Q: The target is bacterial beta-hydroxyacyl-ACP dehydratase: MSEVITDLIPQRAPFLFVDKIIERGDAKIVTSYNVTGEEEFFKGHFPGNPIMPGVILQEALFQTGACLMAKIGNSGLGVVTKVGNARFKNLVRPGDELVMEVELVENIGNAYYFKGKTRVSGKMAVAIEFTCAKIEE

The starting antibody Fv, its heavy (HC) and light (LC) chains each numbered sequentially, is: VH: EVTLKESGPALVKPTQTLTLTCTFSGFSSNNPFISVGWIRQPPGKALEWLANISMKGEKSYNPSLKNRLTISKDTSKNQVVLTMTNMDPVDTATYYCARAKLSIFDVWGQGTMVTVSS VL: DIQMTQSPSSLSASVGDRVTITCLASEDIVGVLAWYQQKPGKAPKLLIYAASKLASGVPSRFSGSGSGTDYTLTISSLQPEDFATYYCQQSDGSLFTFGGGTKVEIK

Structure prediction before any mutation:
């Protein structure tokens, strides 16, 4: 059964970087995103040499974490409160498929500590740590 | 207080199926971040993870053993059951059940020794 | 599958020595690493989680460090009760892998 990402998280095109959920568990989720080259940020990053910005690669992992948090029974808006130890190991270019894996490592109250990895063709492109908090709206 | 206790046969013949039961207490079935796992240790050798089942019923298996393992739970009895098919003398080990809290096993049972021989 | 290589496989040390045990992952595990102590005939006991956080009741002479693929357990001043085998363990949220173990013998 496929799940609709827009039912899980509030982000919408052009700021949506998760196409589908590949697999999920209680504390782990794997998603994918196809980098087409038509994304608007490639106009400036970089002209004639399109490279996916590191900050957008992080956002894709945050959105993947948000998909996992949507499966956790608490209501509320998930917001990133801390990012740490980001490592960008390989460049990402048009035509690449991101495979994003986010694991919940610790939960204290309304704070959720995540580890995130992005692979392209089996090779690590991004590894990060980030914390989200659920806030009530 | 969290406790876990393994039960099952001490001796199994080659090719037979091993069934182990983990009886646990002291944690809620409504916590999505809690699971029960099985880990084995052959005499004098390293720990080897076998399988986990979450309190919501999500299962995961060691890929090298996946075709031989089945994990299930009965929440009404506070039990997790592991079945391992086609036992061989190399499967002789102490089998532990343990509570997994996210990425770690924070409470372990005492273990049960299973010998596989004819 | 992530492979965990633990070294040394065994060591001997005197009471009061600083002991260092290493664990190498086959890929970046982003600090999702635990250390366990196991005494003969007993179940393993959690010492360290998330690479560097002490579990409840663990003496402060134990510490963990590292990032990426390289992780270390340190016992700052070895005590007689620290005779044991130590295991590292990683998890990706569904799969779990243990290192091969390091046996610490007290001289």

A: All structures and binding outcomes discussed here are computed predictions, not measurements.

Q: Does the HC Pro32Arg/Glu58Tyr variant bind the target less or more avidly than the starting design?

A: Less avidly, by prediction. Originally, HC Pro32 grazes target Asp26, while HC Glu58 rests against target Gly25 and Asp26 despite sharing the latter's charge. The variant cannot be placed reliably, so contacts cannot explain the loss. The starting design remains the current lead.

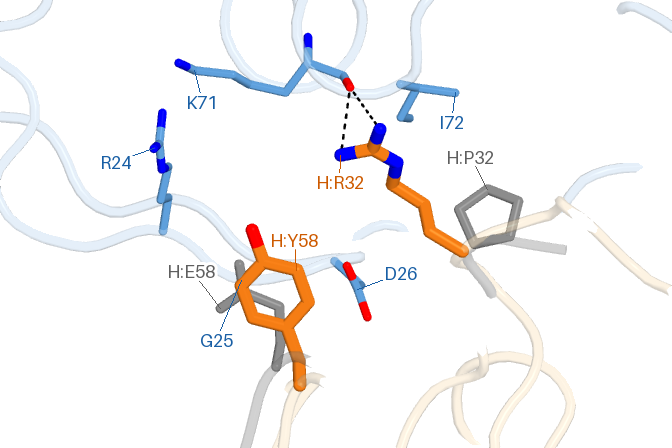
HC Pro32Arg/Glu58Tyr, with old side chains grey, new ones orange, and target Arg24, Gly25, Asp26, Lys71 and Ile72 blue. Here and below, any dashes link polar atoms that lie close in one sampled model; only those that persist from model to model count as bonds in the text.

Q: Does HC Ile104Arg/LC Lys53Arg give the target a stronger partner than the current lead?

A: Yes, a far stronger predicted partner, and it becomes the current lead. In CDR-H3, HC Ile104 has no consistent contact, whereas arginine forms a salt bridge with target Glu106. LC position 53 gives up its own bridge to that glutamate and lies against target Tyr113, while framework LC Tyr49 gains a hydrogen bond to Glu106. Better pairing around this acid probably helps, though neither substitution can be credited alone.

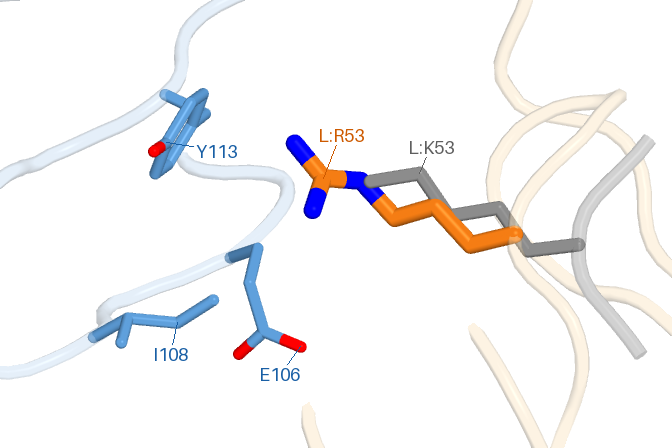
LC Lys53Arg with target Glu106, Ile108 and Tyr113.

Q: Is HC Ser54Lys/LC Asp92His a gain-of-affinity pair?

A: No, it sharply reduces predicted affinity. In the current lead, HC Ser54 only brushes target Asp26, and LC Asp92 has a backbone hydrogen bond with target Lys28. No dependable binding arrangement emerges for the variant. Removing an acid near target lysines may hurt, but the two effects cannot be separated.

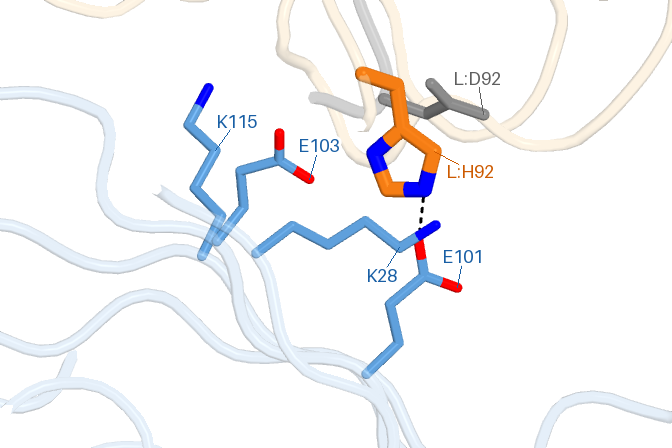
LC Asp92His with target Lys28, Glu101, Glu103 and Lys115.

Q: Does HC Lys56Arg/LC Val30Ile favour or disfavour binding?

A: It strongly disfavours modelled binding. HC Lys56 hardly reaches target Asp26, while LC Val30 nestles against target Lys115, Lys117 and Ile128. Both substitutions keep the side chain's character while adding bulk, yet the antibody's position becomes uncertain, leaving no trustworthy contacts to explain why.

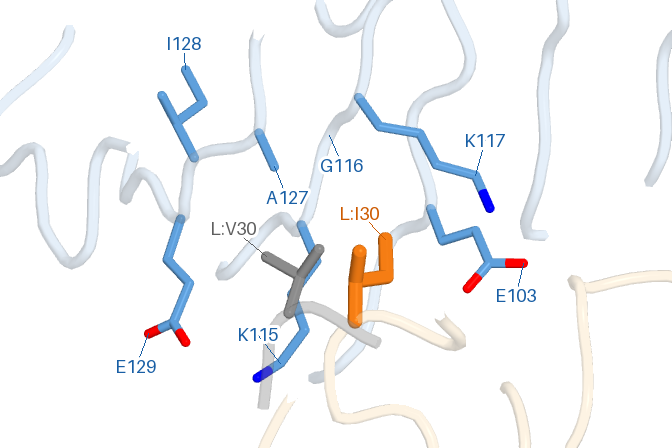
LC Val30Ile with target Lys115, Lys117, Ile128 and their neighbours.

Q: With HC Lys56Asn, does the binder become less sticky toward the target?

A: Yes, it is predicted to be less sticky. Asparagine sits against target Asp26 and hydrogen bonds to it, where lysine makes only glancing contact. The added bond does not explain the decline; perhaps losing a positive charge near that acid costs more. Lysine stays.

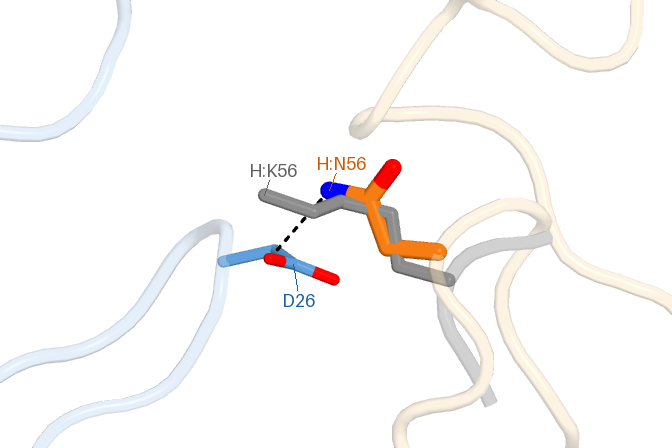
HC Lys56Asn with target Asp26.

Q: Does the HC Lys101Tyr variant bind less or more avidly than the current lead?

A: More avidly in the prediction, so it is carried forward. The lysine has no lasting contact, and tyrosine merely skims target Glu106. Elsewhere, LC Asp92 trades its backbone hydrogen bond with target Lys28 for salt bridges to target Lys115 and Lys117, although it also nears the target's acidic Glu103. The benefit may therefore be indirect, through how the loops settle.

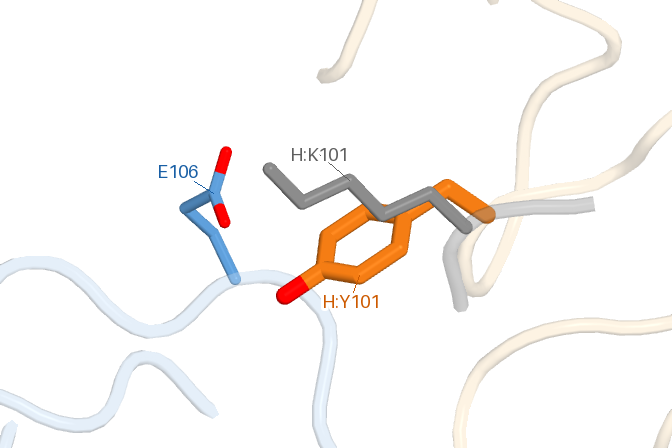
HC Lys101Tyr with target Glu106.

Q: Does LC Val32Asp give the target a stronger partner?

A: No, a much weaker one is predicted. Valine leans on target Lys115. Aspartate keeps that contact and adds a salt bridge, but sits close to the negative charge of target Glu103. Meanwhile LC Asp92 loses its bridges to target Lys115 and Lys117. Repulsion and those lost pairings plausibly outweigh the new bridge.

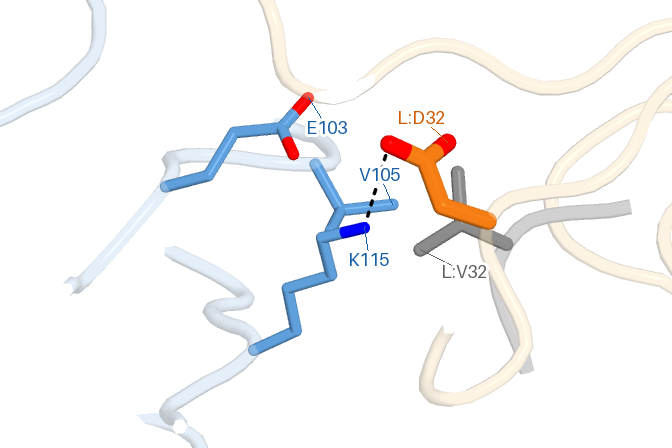
LC Val32Asp with target Glu103, Val105 and Lys115.

Q: Is LC Val30Ile/Val32Tyr a gain-of-affinity pair?

A: No, computed affinity falls steeply. LC Ile30 retains target Lys115 and Lys117 but exchanges Ile128 for Ala127 and Glu129. LC Tyr32 keeps target Lys115 and adds Val105. These contacts do not account for the loss, though the larger side chains may fit poorly where CDR-L1 meets the target's strands.

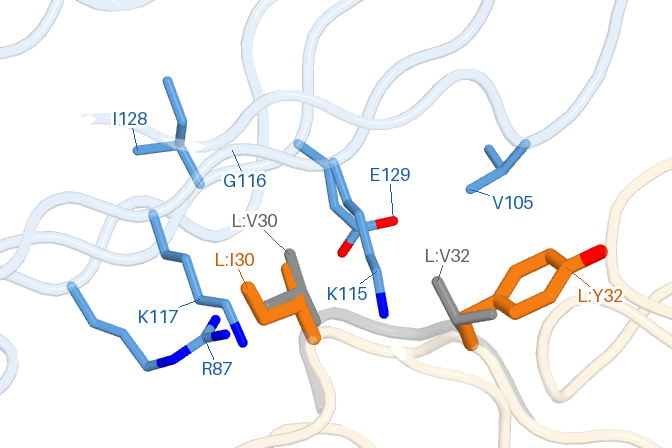
LC Val30Ile/Val32Tyr with target Val105, Lys115, Lys117, Ile128, Glu129 and nearby residues.

Q: Comment on whether HC Ser103Thr/LC Ser94Gly favours or disfavours binding.

A: It favours predicted binding, and both substitutions join the current lead. HC Thr103 brushes target Leu104 as well as the Val105 that serine reaches, while LC position 94 grazes target Glu103 either way. Elsewhere, HC Glu58 gains contact with target Gly25 and a hydrogen bond to the backbone of target Asp26. Threonine's branching or glycine's flexibility might adjust the loops, but their own contacts explain little.

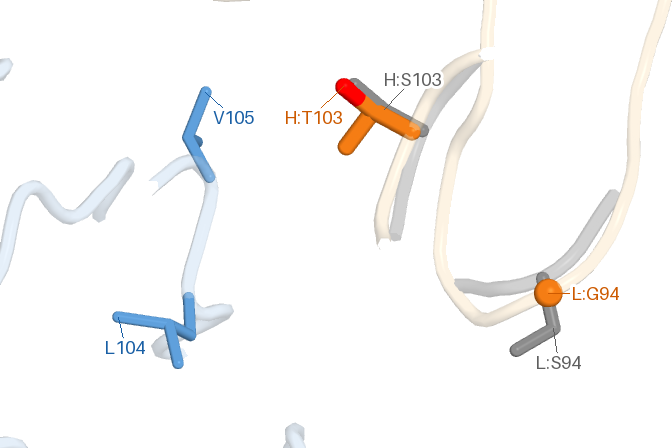
HC Ser103Thr/LC Ser94Gly with target Leu104 and Val105.

Q: With LC Asp92Lys, does the binder become less sticky?

A: Yes, far less sticky by prediction. Aspartate bridges to target Lys115 and Lys117, despite lying near target Glu101 and Glu103. With lysine, no convincing complex emerges. Reversing the charge presumably turns those bridges into repulsion, suggesting that the target's lysines matter more here than its glutamates.

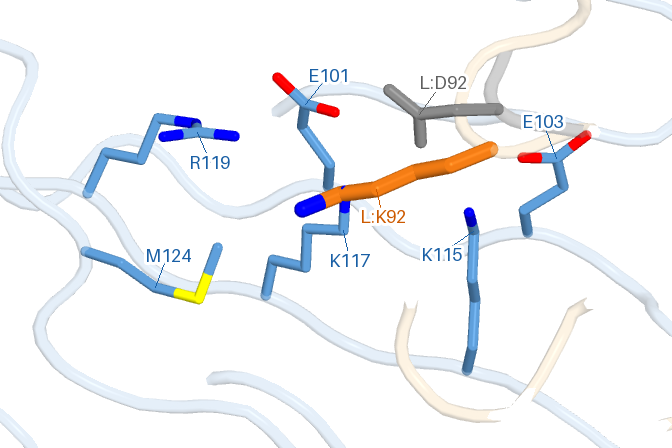
LC Asp92Lys laid onto the earlier design's pose, with target Glu101, Glu103, Lys115, Lys117, Arg119 and Met124.

Q: Does HC Glu58Lys/LC Val30Ile bind less or more avidly than the current lead?

A: About equally avidly, as modelled, so the current lead stands. HC Lys58 only skims target Glu23 and Gly25, giving up glutamate's close contact and hydrogen bond with target Asp26, but also the like-charge pairing. LC Ile30 keeps valine's contacts and adds target Ala127. Nearby, LC Asp28 loses touch with that alanine, and LC Glu27 loses its bridge to target Lys117.

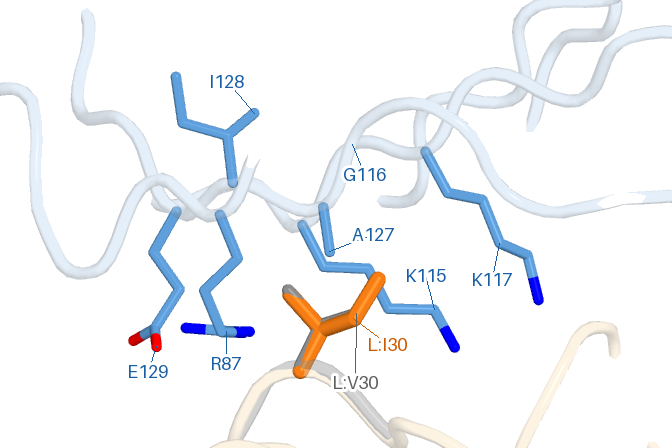
LC Val30Ile with target Lys115, Lys117, Ala127, Ile128 and their neighbours.

Q: Does HC Leu102Pro/LC Glu27Asp give the target a stronger partner?

A: No, a far weaker one is expected. HC Leu102 lies along target Leu104, Val105 and Glu106; proline keeps only Leu104 and picks up target Ala27. LC Glu27 bridges to target Lys117 and Arg119, whereas the shorter aspartate reaches only Arg119. Proline may also distort CDR-H3, though this design does not isolate either substitution.

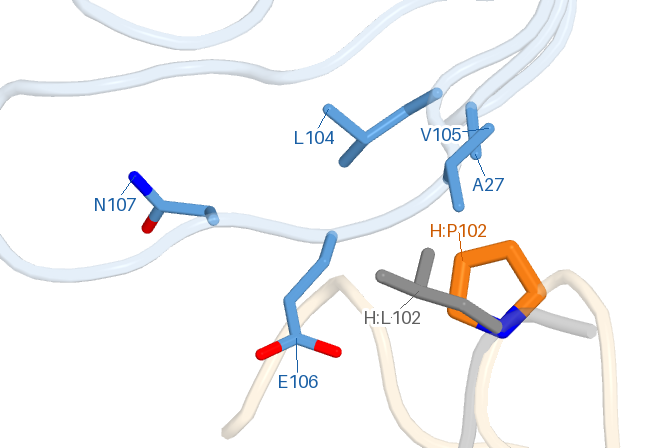
HC Leu102Pro with target Ala27, Leu104, Val105, Glu106 and Asn107.

Q: Is LC Val30Ile alone a gain-of-affinity substitution?

A: No, predicted affinity is essentially unchanged, and valine stays. Isoleucine preserves contact with target Lys115, Lys117 and Ile128, and gains target Ala127 as LC Asp28 loses it. This tolerance suggests that the earlier losses involving isoleucine owe more to its partners, HC Lys56Arg and LC Val32Tyr, or to the combinations, although the surrounding sequence differs.

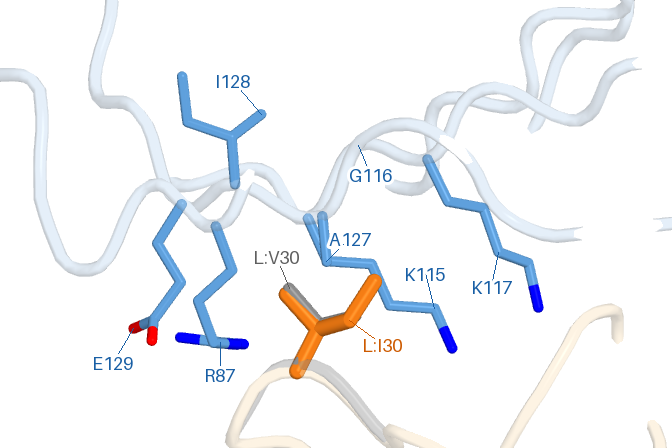
LC Val30Ile with target Arg87, Lys115, Gly116, Lys117, Ala127, Ile128 and Glu129.

Q: Does HC Glu58Lys alone favour or disfavour binding?

A: It does neither in the prediction, so glutamate stays. Snug contact with target Gly25 and Asp26, including the hydrogen bond, again gives way to a light touch on target Glu23 and Gly25. LC Glu27 again loses its bridge to target Lys117. Relief from repulsion by target Asp26 may offset these losses.

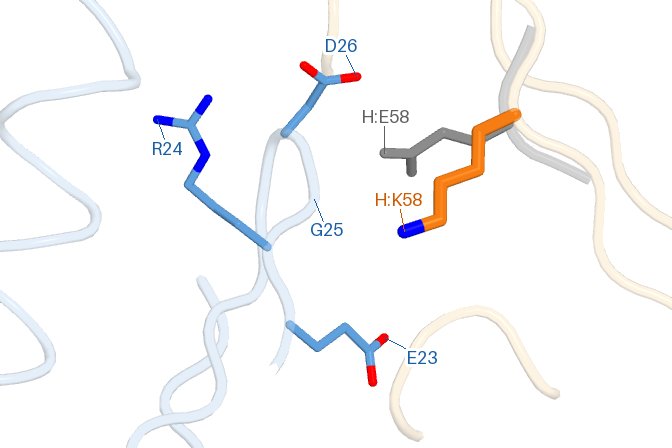
HC Glu58Lys with target Glu23, Arg24, Gly25 and Asp26.

Q: With LC Asp28Leu/Asp92Pro, does the binder become less sticky?

A: Yes, much less sticky, as computed. LC Asp28 forms salt bridges with target Arg87 and Lys89 and rests against target Met124 and Ala127, while LC Asp92 pairs with target Lys115 and Lys117. The variant has no reliable placement. Neither replacement can form a salt bridge, so lost charge pairing is a likely cause.

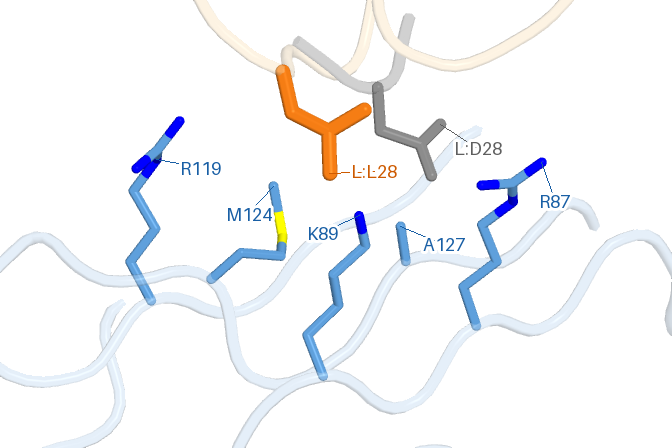
LC Asp28Leu with target Arg87, Lys89, Arg119, Met124 and Ala127.

Q: Does HC Leu102Arg/LC Val30Ser bind less or more avidly than the current lead?

A: Far less avidly, by prediction. HC Leu102 covers target Leu104, Val105 and Glu106, and LC Val30 fits against target Lys115, Lys117 and Ile128. How the variant would sit is unresolved. A long charged side chain and a small polar one probably replace this nonpolar packing poorly, but either could dominate the loss.

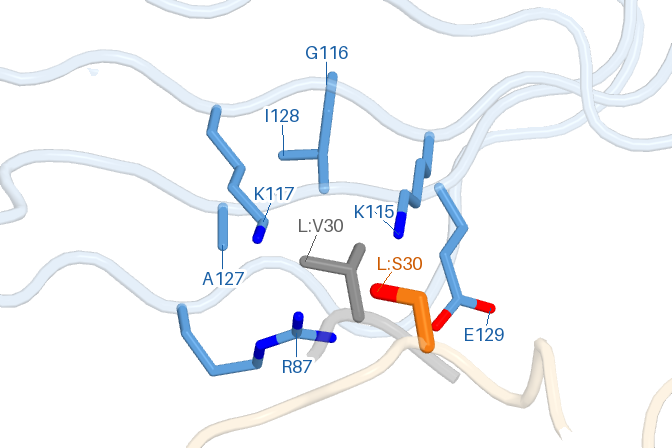
LC Val30Ser with target Lys115, Lys117, Ile128 and surrounding residues.

Q: Which design is best overall?

A: The one carrying HC Lys101Tyr/Ser103Thr/Ile104Arg and LC Lys53Arg/Ser94Gly. It is predicted to bind far better than the starting design, with a confidently modelled interface.

Its sequence is: VH: EVTLKESGPALVKPTQTLTLTCTFSGFSSNNPFISVGWIRQPPGKALEWLANISMKGEKSYNPSLKNRLTISKDTSKNQVVLTMTNMDPVDTATYYCARAYLTRFDVWGQGTMVTVSS VL: DIQMTQSPSSLSASVGDRVTITCLASEDIVGVLAWYQQKPGKAPKLLIYAASRLASGVPSRFSGSGSGTDYTLTISSLQPEDFATYYCQQSDGGLFTFGGGTKVEIK

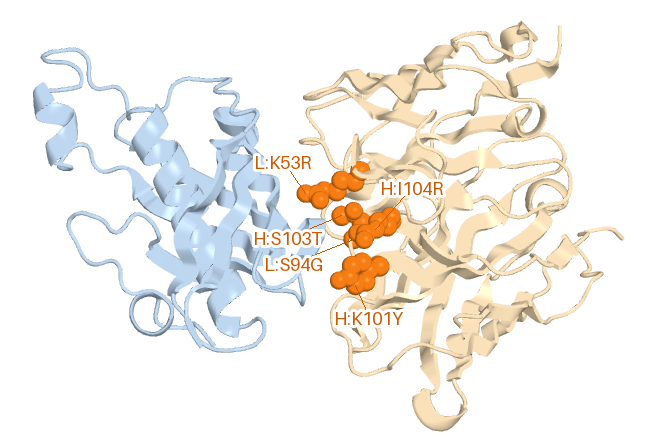
The whole final complex, with the target pale blue, the binder pale orange and side chains that differ from the start as orange spheres.

Q: What does this target want from a binder?

A: The predictions favour light-chain acids facing the target's basic residues: LC Glu27 with Lys117 and Arg119, LC Asp28 with Arg87 and Lys89, and, most directly supported, LC Asp92 with Lys115 and Lys117. Around target Glu106, they favour a salt bridge from HC Arg104 and a hydrogen bond from LC Tyr49, with LC Arg53 against target Tyr113.

Nonpolar side chains supply the packing: HC Leu102 along target Leu104 to Glu106, HC Phe33 against target Ala27, Ile72 and Leu104, and LC Val30 and Val32 against target Lys115. HC Tyr101 and the HC Thr103/LC Gly94 pair are favoured despite little direct contact. There is latitude for isoleucine at LC position 30 and lysine at HC position 58.

The predictions argue against reversing the charge of LC Asp92, placing an acid at LC position 32 beside target Glu103, or exchanging HC Lys56 for asparagine. Paired substitutions also caution, less directly, against enlarging LC Val32, removing the LC Asp28 acid or replacing HC Leu102 with proline or arginine. A new hydrogen bond or salt bridge does not by itself ensure better predicted binding, so it needs weighing against the charges and contacts it displaces.